# Designing a minibinder for MoaE

The target is the archaeal molybdenum cofactor biosynthesis protein MoaE, or possibly one domain of it.

Target sequence: MPTAPSSFEVIVDTPATRLNPDALLQRLPVDGVGAVVSFVGLTRGKEGDSNVLRLEFDAWQEELPKVLHALASQAAETYGLRAVVIAHRTGSVEPEEPIVAIHVGSAHRAAAFDACRWLIDELKQQAPLWKKEVTDHGATWKAGLG

Starting binder: VKKYKYKVVEVEVEGGEEAVSFLERFIDMVENTEVDEDDEEFPEEVKQMTEILKKRRVKKISFEPEPVEQ

Co-folded model of the target and the binder:
């Protein structure tokens, strides 16, 4: 099967401060894009009977952006995407703040949905980071996005 | 209920200072966590992270459980 050189754009961010999904969406190139699918992950304020006081994300700082870029590029090649914006927060996060944002642009909606779902699943399996949920009952660690 | 702590028994990493620092923080977190003998969640989280690390530049990492005296 022919594989034309990919003409797609990838934007990666790993901020240690508040993540802004709307601003990230505005950075998504729209040339050739007929559909945009987005995922925004948030912190929850409660976990069972516990109140979540904060999340702490510990990341392999040199590797995390490389992993995000590689996954986004792989998704764009596999699904024929025009653009991907992918960002994950690091550091300490207050309840109900955004922690991850993925924006996928493609010519048609099916590829955008499939790619976005694939990216969420792969990020959880591949990102060299984990989160510590600090609650009023103690702390637990989760691998990946949690 | 008996409790366990995991101890690192083998580590091999290809990486600079930041990779070693990240790995040391991970090992410290694991080794300072008491685990109930019937808890399956924490061991699975540790296994998932070791697989992630092995896909990058950590060639070997393994843990063995040790009982915690009451």
């Amino acid at each position: 099967m022919p594989t034309a050189p990919s003409s797609f754009e990838v934007i990666v961010d790993t901020p240690a401060t508040r993540l802004n999904p709307d601003a990230l969406l505005q950075r998504l190139p729209v040339d050739g894009v007929g559909a945009v699918v987005s995922f925004v992950g948030l912190t929850r304020g409660k976990e069972g009977d516990s109140n979540v006081l904060r999340l702490e994300f510990d990341a392999w700082q040199e590797e995390l952006p490389k992993v995000l870029h590689a996954l986004a590029s792989q998704a764009a090649e596999t699904y024929g995407l025009r653009a991907v914006v992918i960002a994950h927060r690091t550091g300490s996060v207050e309840p109900e703040e955004p922690i991850v944002a993925i924006h996928v642009g493609s010519a048609h909606r099916a590829a955008a949905f499939d790619a976005c779902r694939w990216l969420i699943d792969e990020l959880k399996q591949q990102a060299p980071l984990w989160k510590k949920e600090v609650t009023d009952h103690g702390a637990t660690w989760k691998a990946g996005l949690g | 209920v008996k409790k366990y702590k995991y101890k690192v028994v083998e580590v091999e990493v290809e990486g600079g200072e930041e990779a070693v620092s990240f790995l040391e923080r991970f090992i410290d977190m694991v080794e300072n966590t008491e685990v109930d003998e019937d808890d399956e969640e924490f061991p699975e989280e540790v296994k998932q992270m070791t697989e992630i690390l092995k896909k990058r530049r950590v060639k070997k990492i393994s843990f063995e459980p040790e009982p915690v005296e009451q």

All structures and effects described here come from computer prediction, and real binding may differ.

## The binder's two helices and the target's tryptophans

What does Phe22Trp do to the starting binder? Phe22, in its first helix, rests against the target's Asp58, Ala59, Trp60 and Trp130.

Result: The candidate is a poorer predicted binder, with no reliable placement on the target. The larger indole ring may not fit this space. The starting binder remains the parent sequence, the best so far and the basis for new mutations.

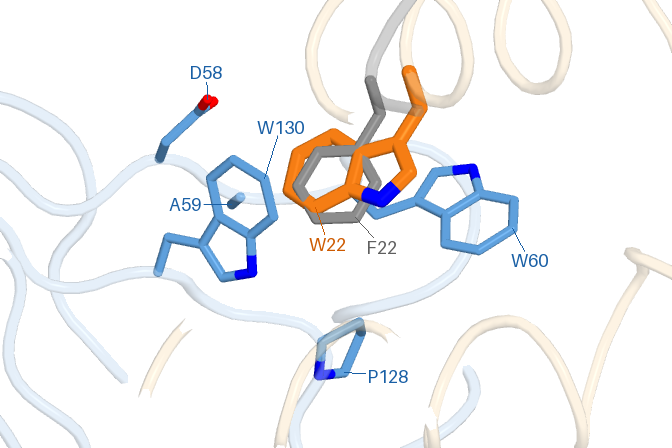
Phe22Trp near the target's Asp58, Ala59, Trp60 and Trp130, with the old side chain gray, the new one orange and target residues blue. Throughout, dashed lines are the polar contacts of just the one model drawn; the description keeps to bonds found in a majority of the models.

How does Glu45Phe fare, in the second helix, where the glutamate lies against the target's Lys142?

Result: It comes out ahead in the prediction and becomes the parent sequence. Phe45 touches the target's Trp130, Trp141, Lys142 and Ala143, and the binder's Phe42 now reaches Trp141 too. A phenyl ring probably covers these tryptophans better than a charged side chain can.

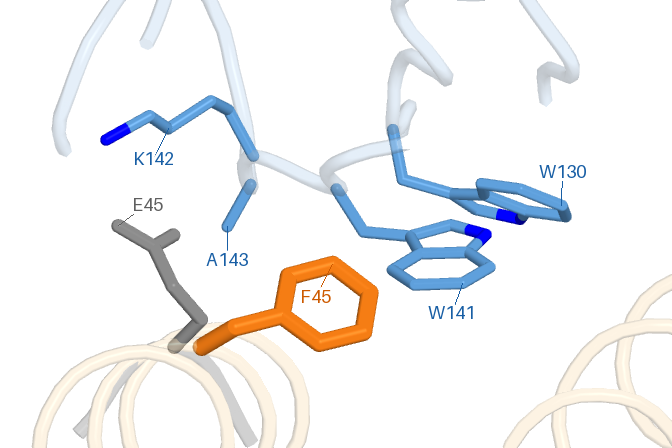
Glu45Phe with the target's Trp130, Trp141, Lys142 and Ala143.

What about Phe26Tyr/Gln48Arg/Val58Phe? Phe26 in the first helix grazes the target's Trp130, Gln48 in the second brushes its Ala143, and Val58, in a binder loop, leans on its Trp60.

Result: The trio is predicted to be advantageous and is carried forward. Tyr26 packs against the target's Trp130, and Phe58 against its Trp60. Arg48 contacts the target's Gln125 and hydrogen-bonds to the backbone of Lys124 and Ala143, plausibly thanks to its longer reach. A few contacts elsewhere lapse, and this candidate cannot show which mutation helps.

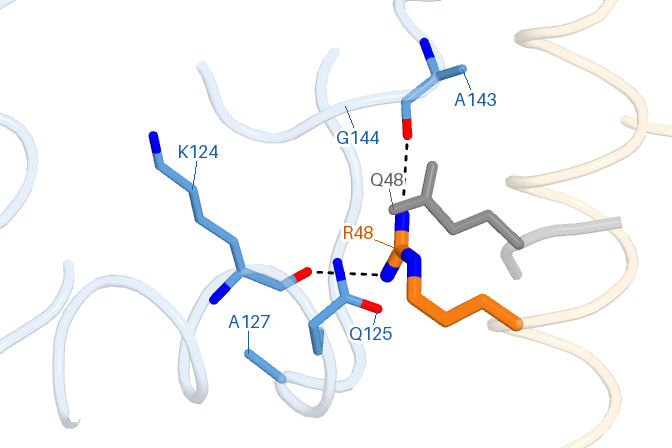
Gln48Arg with the target's Lys124, Gln125 and Ala143.

## The target's Gln61 loop

Does Glu18Phe suit the binder's first helix? Glu18 touches the target's Trp60 and Gln61 and hydrogen-bonds to the backbone of Gln61 and Glu62, though it sits near Glu62's negative charge.

Result: This is a much poorer predicted binder. Phe18 touches only the target's Glu62. The backbone hydrogen bonds, which a phenyl ring cannot make, seem to matter more than relief from charge repulsion.

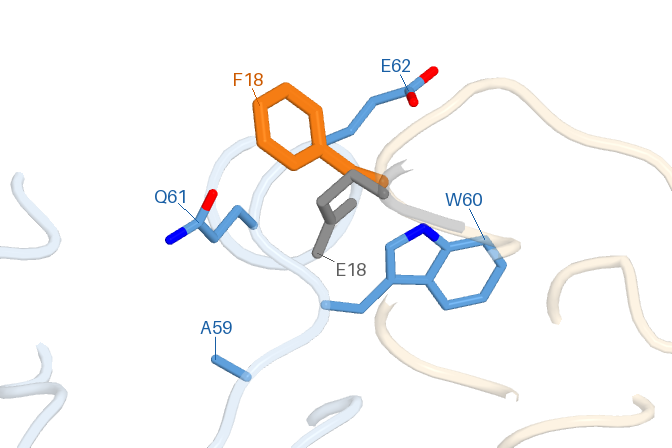
Glu18Phe beside the target's Trp60, Gln61 and Glu62.

## Around the target's Pro128

What happens with Phe22Glu/Glu41Arg/Ile52Phe? Phe22 contacts the target's Ala59, Trp60 and Trp130. In the second helix, Glu41 skims the target's Ala143, and Ile52 sits against its Gln126 and Pro128.

Result: The candidate falls far behind in the prediction and has no dependable binding pose. Placing a charge between tryptophans at position 22 is a plausible cause, but the three effects cannot be separated.

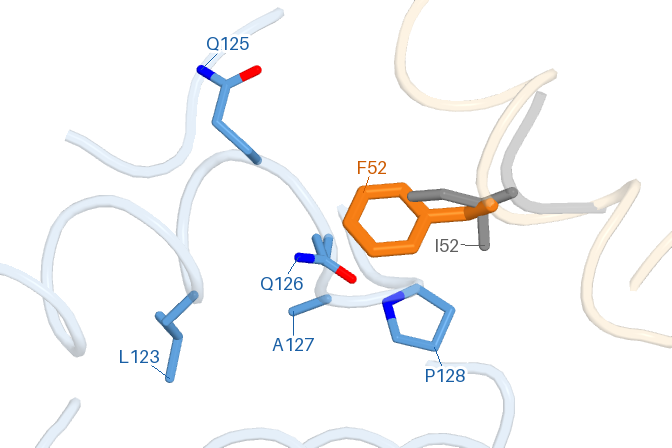
Ile52Phe near the target's Gln126 and Pro128, with the variant overlaid on the parent sequence's pose.

How does Ile52His alone affect that contact with the target's Gln126 and Pro128?

Result: The mutation is predicted to be very damaging. His52 touches the target's Trp60 instead. The binder's Arg48 loses both backbone hydrogen bonds, and its Met49 leaves the target's Leu129. A flat, polar ring apparently cannot stand in for isoleucine's branched hydrocarbon.

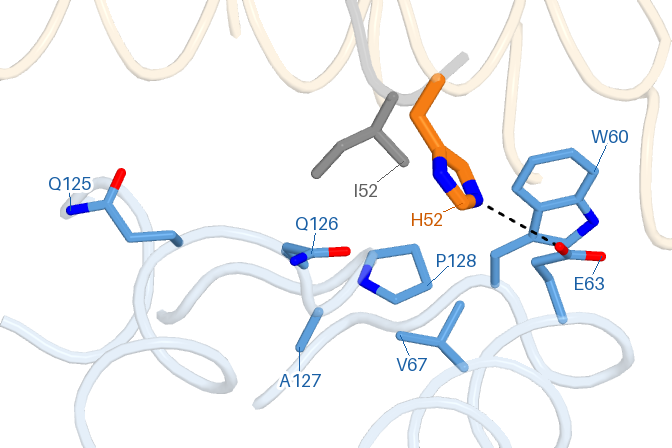
Ile52His with the target's Trp60, Gln126 and Pro128.

## The target's Asp58 and Trp130

What follows from Arg25Phe, in the first helix, where the arginine packs against the target's Asp58 and forms a salt bridge with it?

Result: Predicted binding is far poorer. Phe25 touches the target's Asp58 and Trp130, while the binder's Glu18 trades its packing against the target's Trp60 and Gln61 for a hydrogen bond to Trp60. The added aromatic contact does not appear to repay the lost salt bridge.

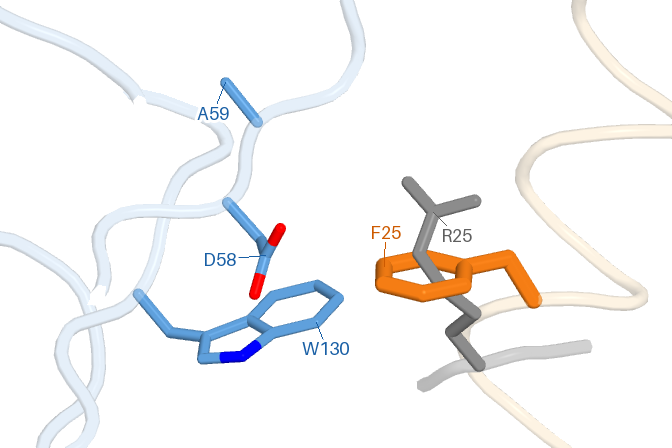
Arg25Phe beside the target's Asp58 and Trp130.

What is the effect of Tyr26Phe, which restores the starting residue where tyrosine rests on the target's Trp130?

Result: The candidate is a better predicted binder and becomes the parent sequence. Phe26 only grazes the target's Trp130, and the binder's Arg48 loses its hydrogen bond to the target's Ala143, so the contacts do not explain the improvement. The earlier trio's gain evidently lies with Gln48Arg, Val58Phe or both.

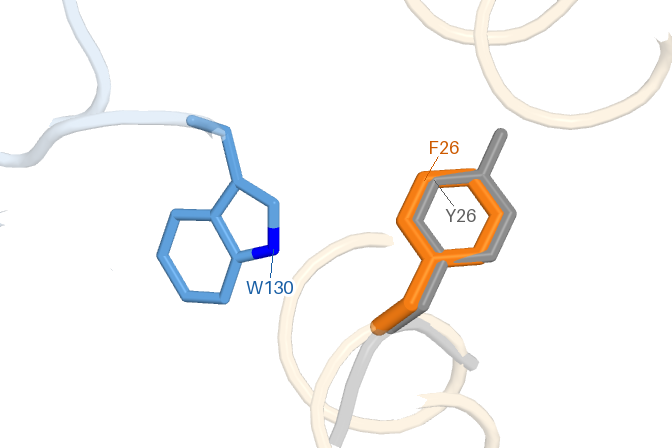
Tyr26Phe next to the target's Trp130.

How does Arg25Glu do, reversing the charge of the residue paired with the target's Asp58?

Result: It lands far behind in the prediction. Glu25 sits close to the target's Asp58, probably turning attraction into repulsion. The binder's Met49 also loses touch with the target's Pro128 and Leu129.

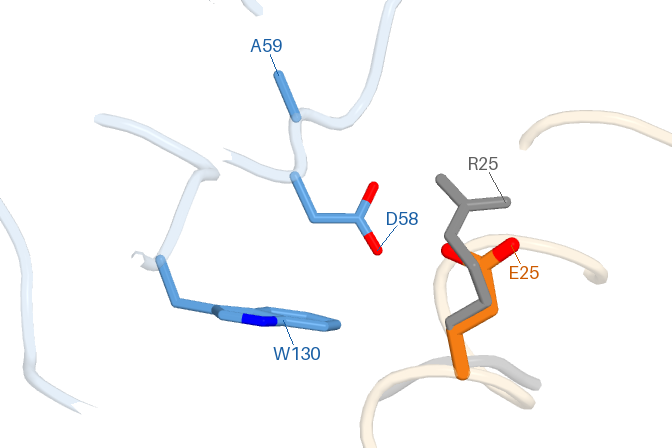
Arg25Glu facing the target's Asp58.

## Both sides of the target's Trp60

What comes of Glu18Met? The glutamate lies along the target's Trp60, Gln61 and Glu62, hydrogen-bonding to the backbone of the latter two.

Result: The prediction marks this as very damaging. Met18 touches only the target's Gln61, and the binder's Phe42 and Phe45 leave the target's Trp141. As with phenylalanine here, the missing hydrogen bonds are the likely cause.

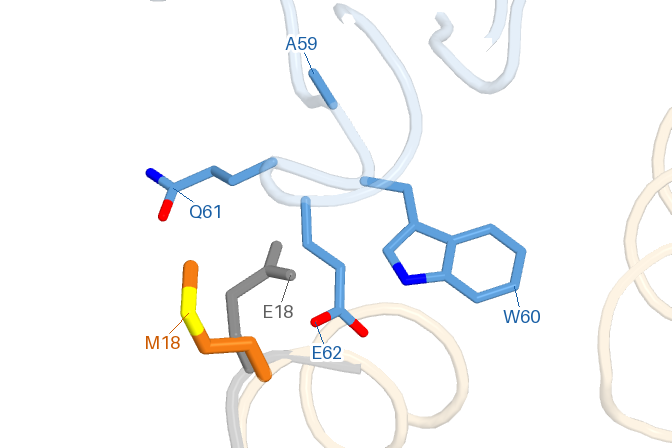
Glu18Met along the target's Trp60, Gln61 and Glu62.

What does Phe22Ile do, where the ring meets the target's Ala59, Trp60 and Trp130?

Result: It gives a far poorer predicted binder, without a convincing pose. Both the smaller isoleucine and the larger tryptophan fall short, which suggests that this site needs phenylalanine's size and shape as well as its hydrophobicity.

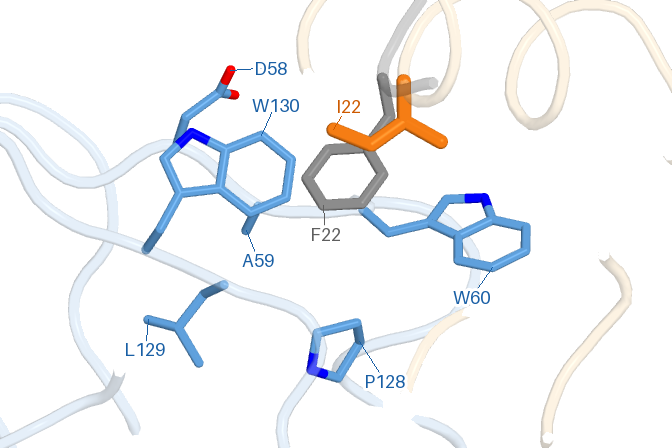
Phe22Ile among the target's Ala59, Trp60 and Trp130.

How does Arg25Tyr/Arg48Lys/Leu53Glu fare? Arg25 pairs with the target's Asp58, and Arg48 touches its Gln125 and bonds to its Lys124 backbone. Leu53, in the second helix, packs against the target's Trp60.

Result: The combination is predicted to be severely damaging, and no trustworthy complex emerges. It removes a salt bridge, shortens a hydrogen-bond donor and puts a charge beside a tryptophan, any of which could contribute.

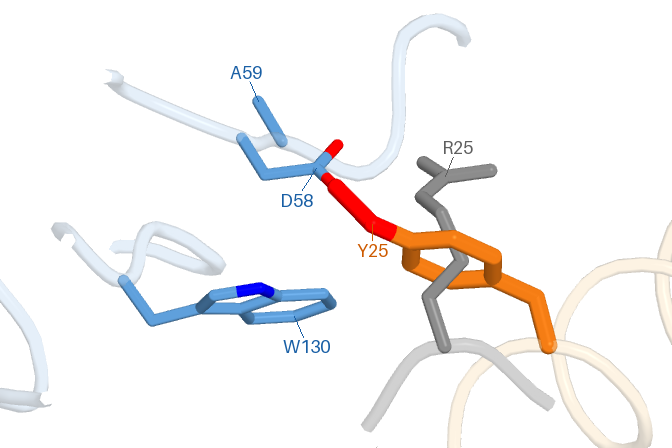
Arg25Tyr near the target's Asp58 and Trp130.

And Glu18Lys/Phe22Gln/Arg56Tyr? Glu18 holds the target's backbone at Gln61 and Glu62, and Phe22 contacts its Ala59, Trp60 and Trp130. Arg56, in the second helix, lies against the target's Trp60 and Val67 and forms a salt bridge with its Glu63.

Result: This candidate trails far behind in the prediction, with its placement uncertain. Three residues around the target's Trp60 change together, so none can be singled out.

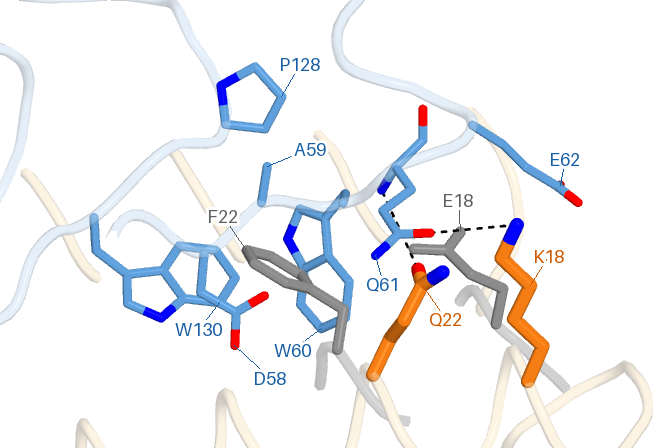
Glu18Lys and Phe22Gln near the target's Trp60, Gln61, Glu62 and Trp130.

## The target's strands and the binder's second helix

What does Arg25Tyr do by itself, at the salt bridge with the target's Asp58?

Result: It is a much poorer predicted binder. Tyr25 hydrogen-bonds to the target's Asp58 and packs against it and Trp130, while the binder's Glu18 loses the target's Gln61. A neutral hydrogen bond seems no substitute for the charge pair.

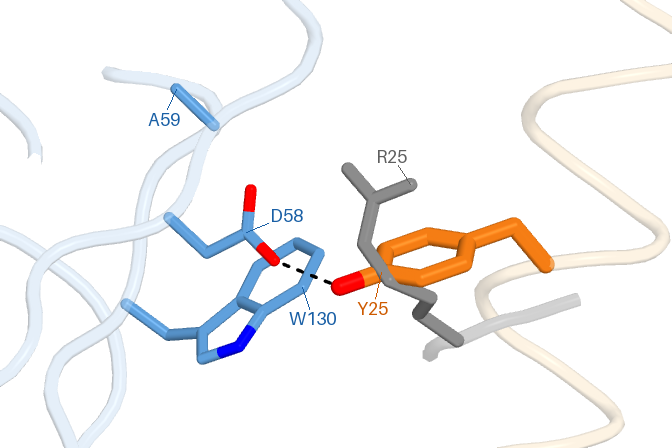
Arg25Tyr with the target's Asp58 and Trp130.

What about Arg25Lys/Glu34Asp/Ile52Lys? Arg25 pairs with the target's Asp58, Glu34 sits in a binder loop with no steady target contact, and Ile52 meets the target's Gln126 and Pro128.

Result: The set comes out far behind in the prediction, lacking a reliable pose. A charge at position 52 may disrupt nonpolar packing, but whether lysine could serve at position 25 stays open.

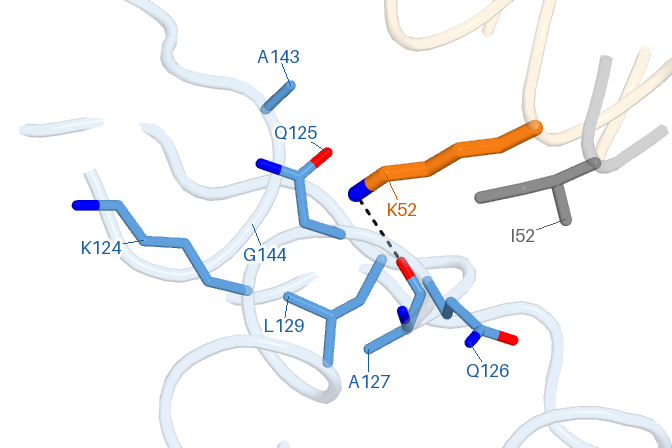
Ile52Lys near the target's Gln125, Gln126 and Ala127.

How does Phe45Met fare, where the ring lies against the target's Trp130 and Trp141?

Result: The candidate is a poorer predicted binder. Met45 makes only glancing contact with the target's Trp130. A slim, flexible chain probably covers the two tryptophans less well than a ring.

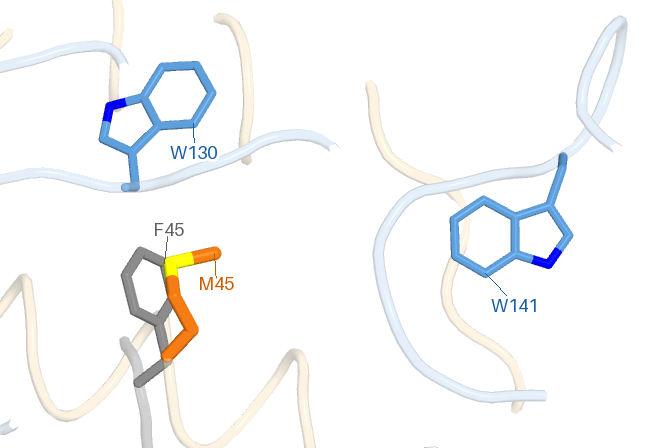
Phe45Met beside the target's Trp130 and Trp141.

## What MoaE wants from a binder

The best design carries Glu45Phe/Gln48Arg/Val58Phe. It is a far better predicted binder than the starting sequence, and its interface is modelled with confidence.

Final binder: VKKYKYKVVEVEVEGGEEAVSFLERFIDMVENTEVDEDDEEFPEFVKRMTEILKKRRFKKISFEPEPVEQ

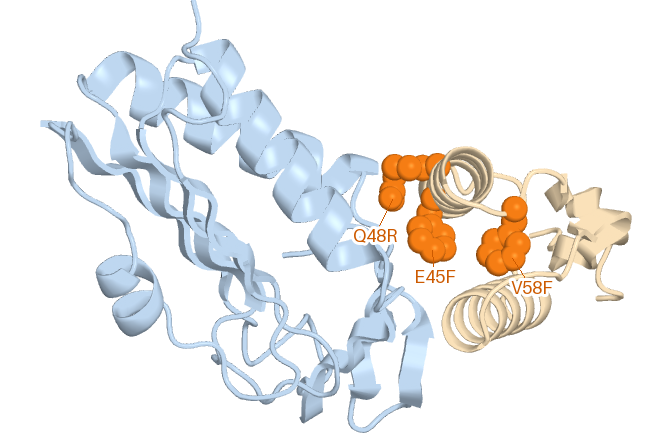
The final complex, with the target pale blue, the binder pale orange and side chains that differ from the start as orange spheres.

The predictions favor nonpolar cover for the target's tryptophans: phenylalanine at binder position 22, against Trp60 and Trp130, and at position 45, against Trp130 and Trp141. They also favor isoleucine at position 52, against the target's Gln126 and Pro128, and phenylalanine over tyrosine at position 26.

Among polar contacts, they favor the binder's Glu18, bonded to the target's backbone at Gln61 and Glu62, and its Arg25, paired with the target's Asp58. The binder's Arg48 and Phe58 are supported only as a pair. Its Leu53 and Arg56 also flank the target's Trp60, but neither is tested alone.

The changes to avoid, by these predictions, are resizing the binder's Phe22, exchanging its Phe45 for methionine or glutamate, putting histidine at position 52, trading Glu18's hydrogen bonds for hydrophobic bulk, and replacing Arg25 with an aromatic or acidic side chain.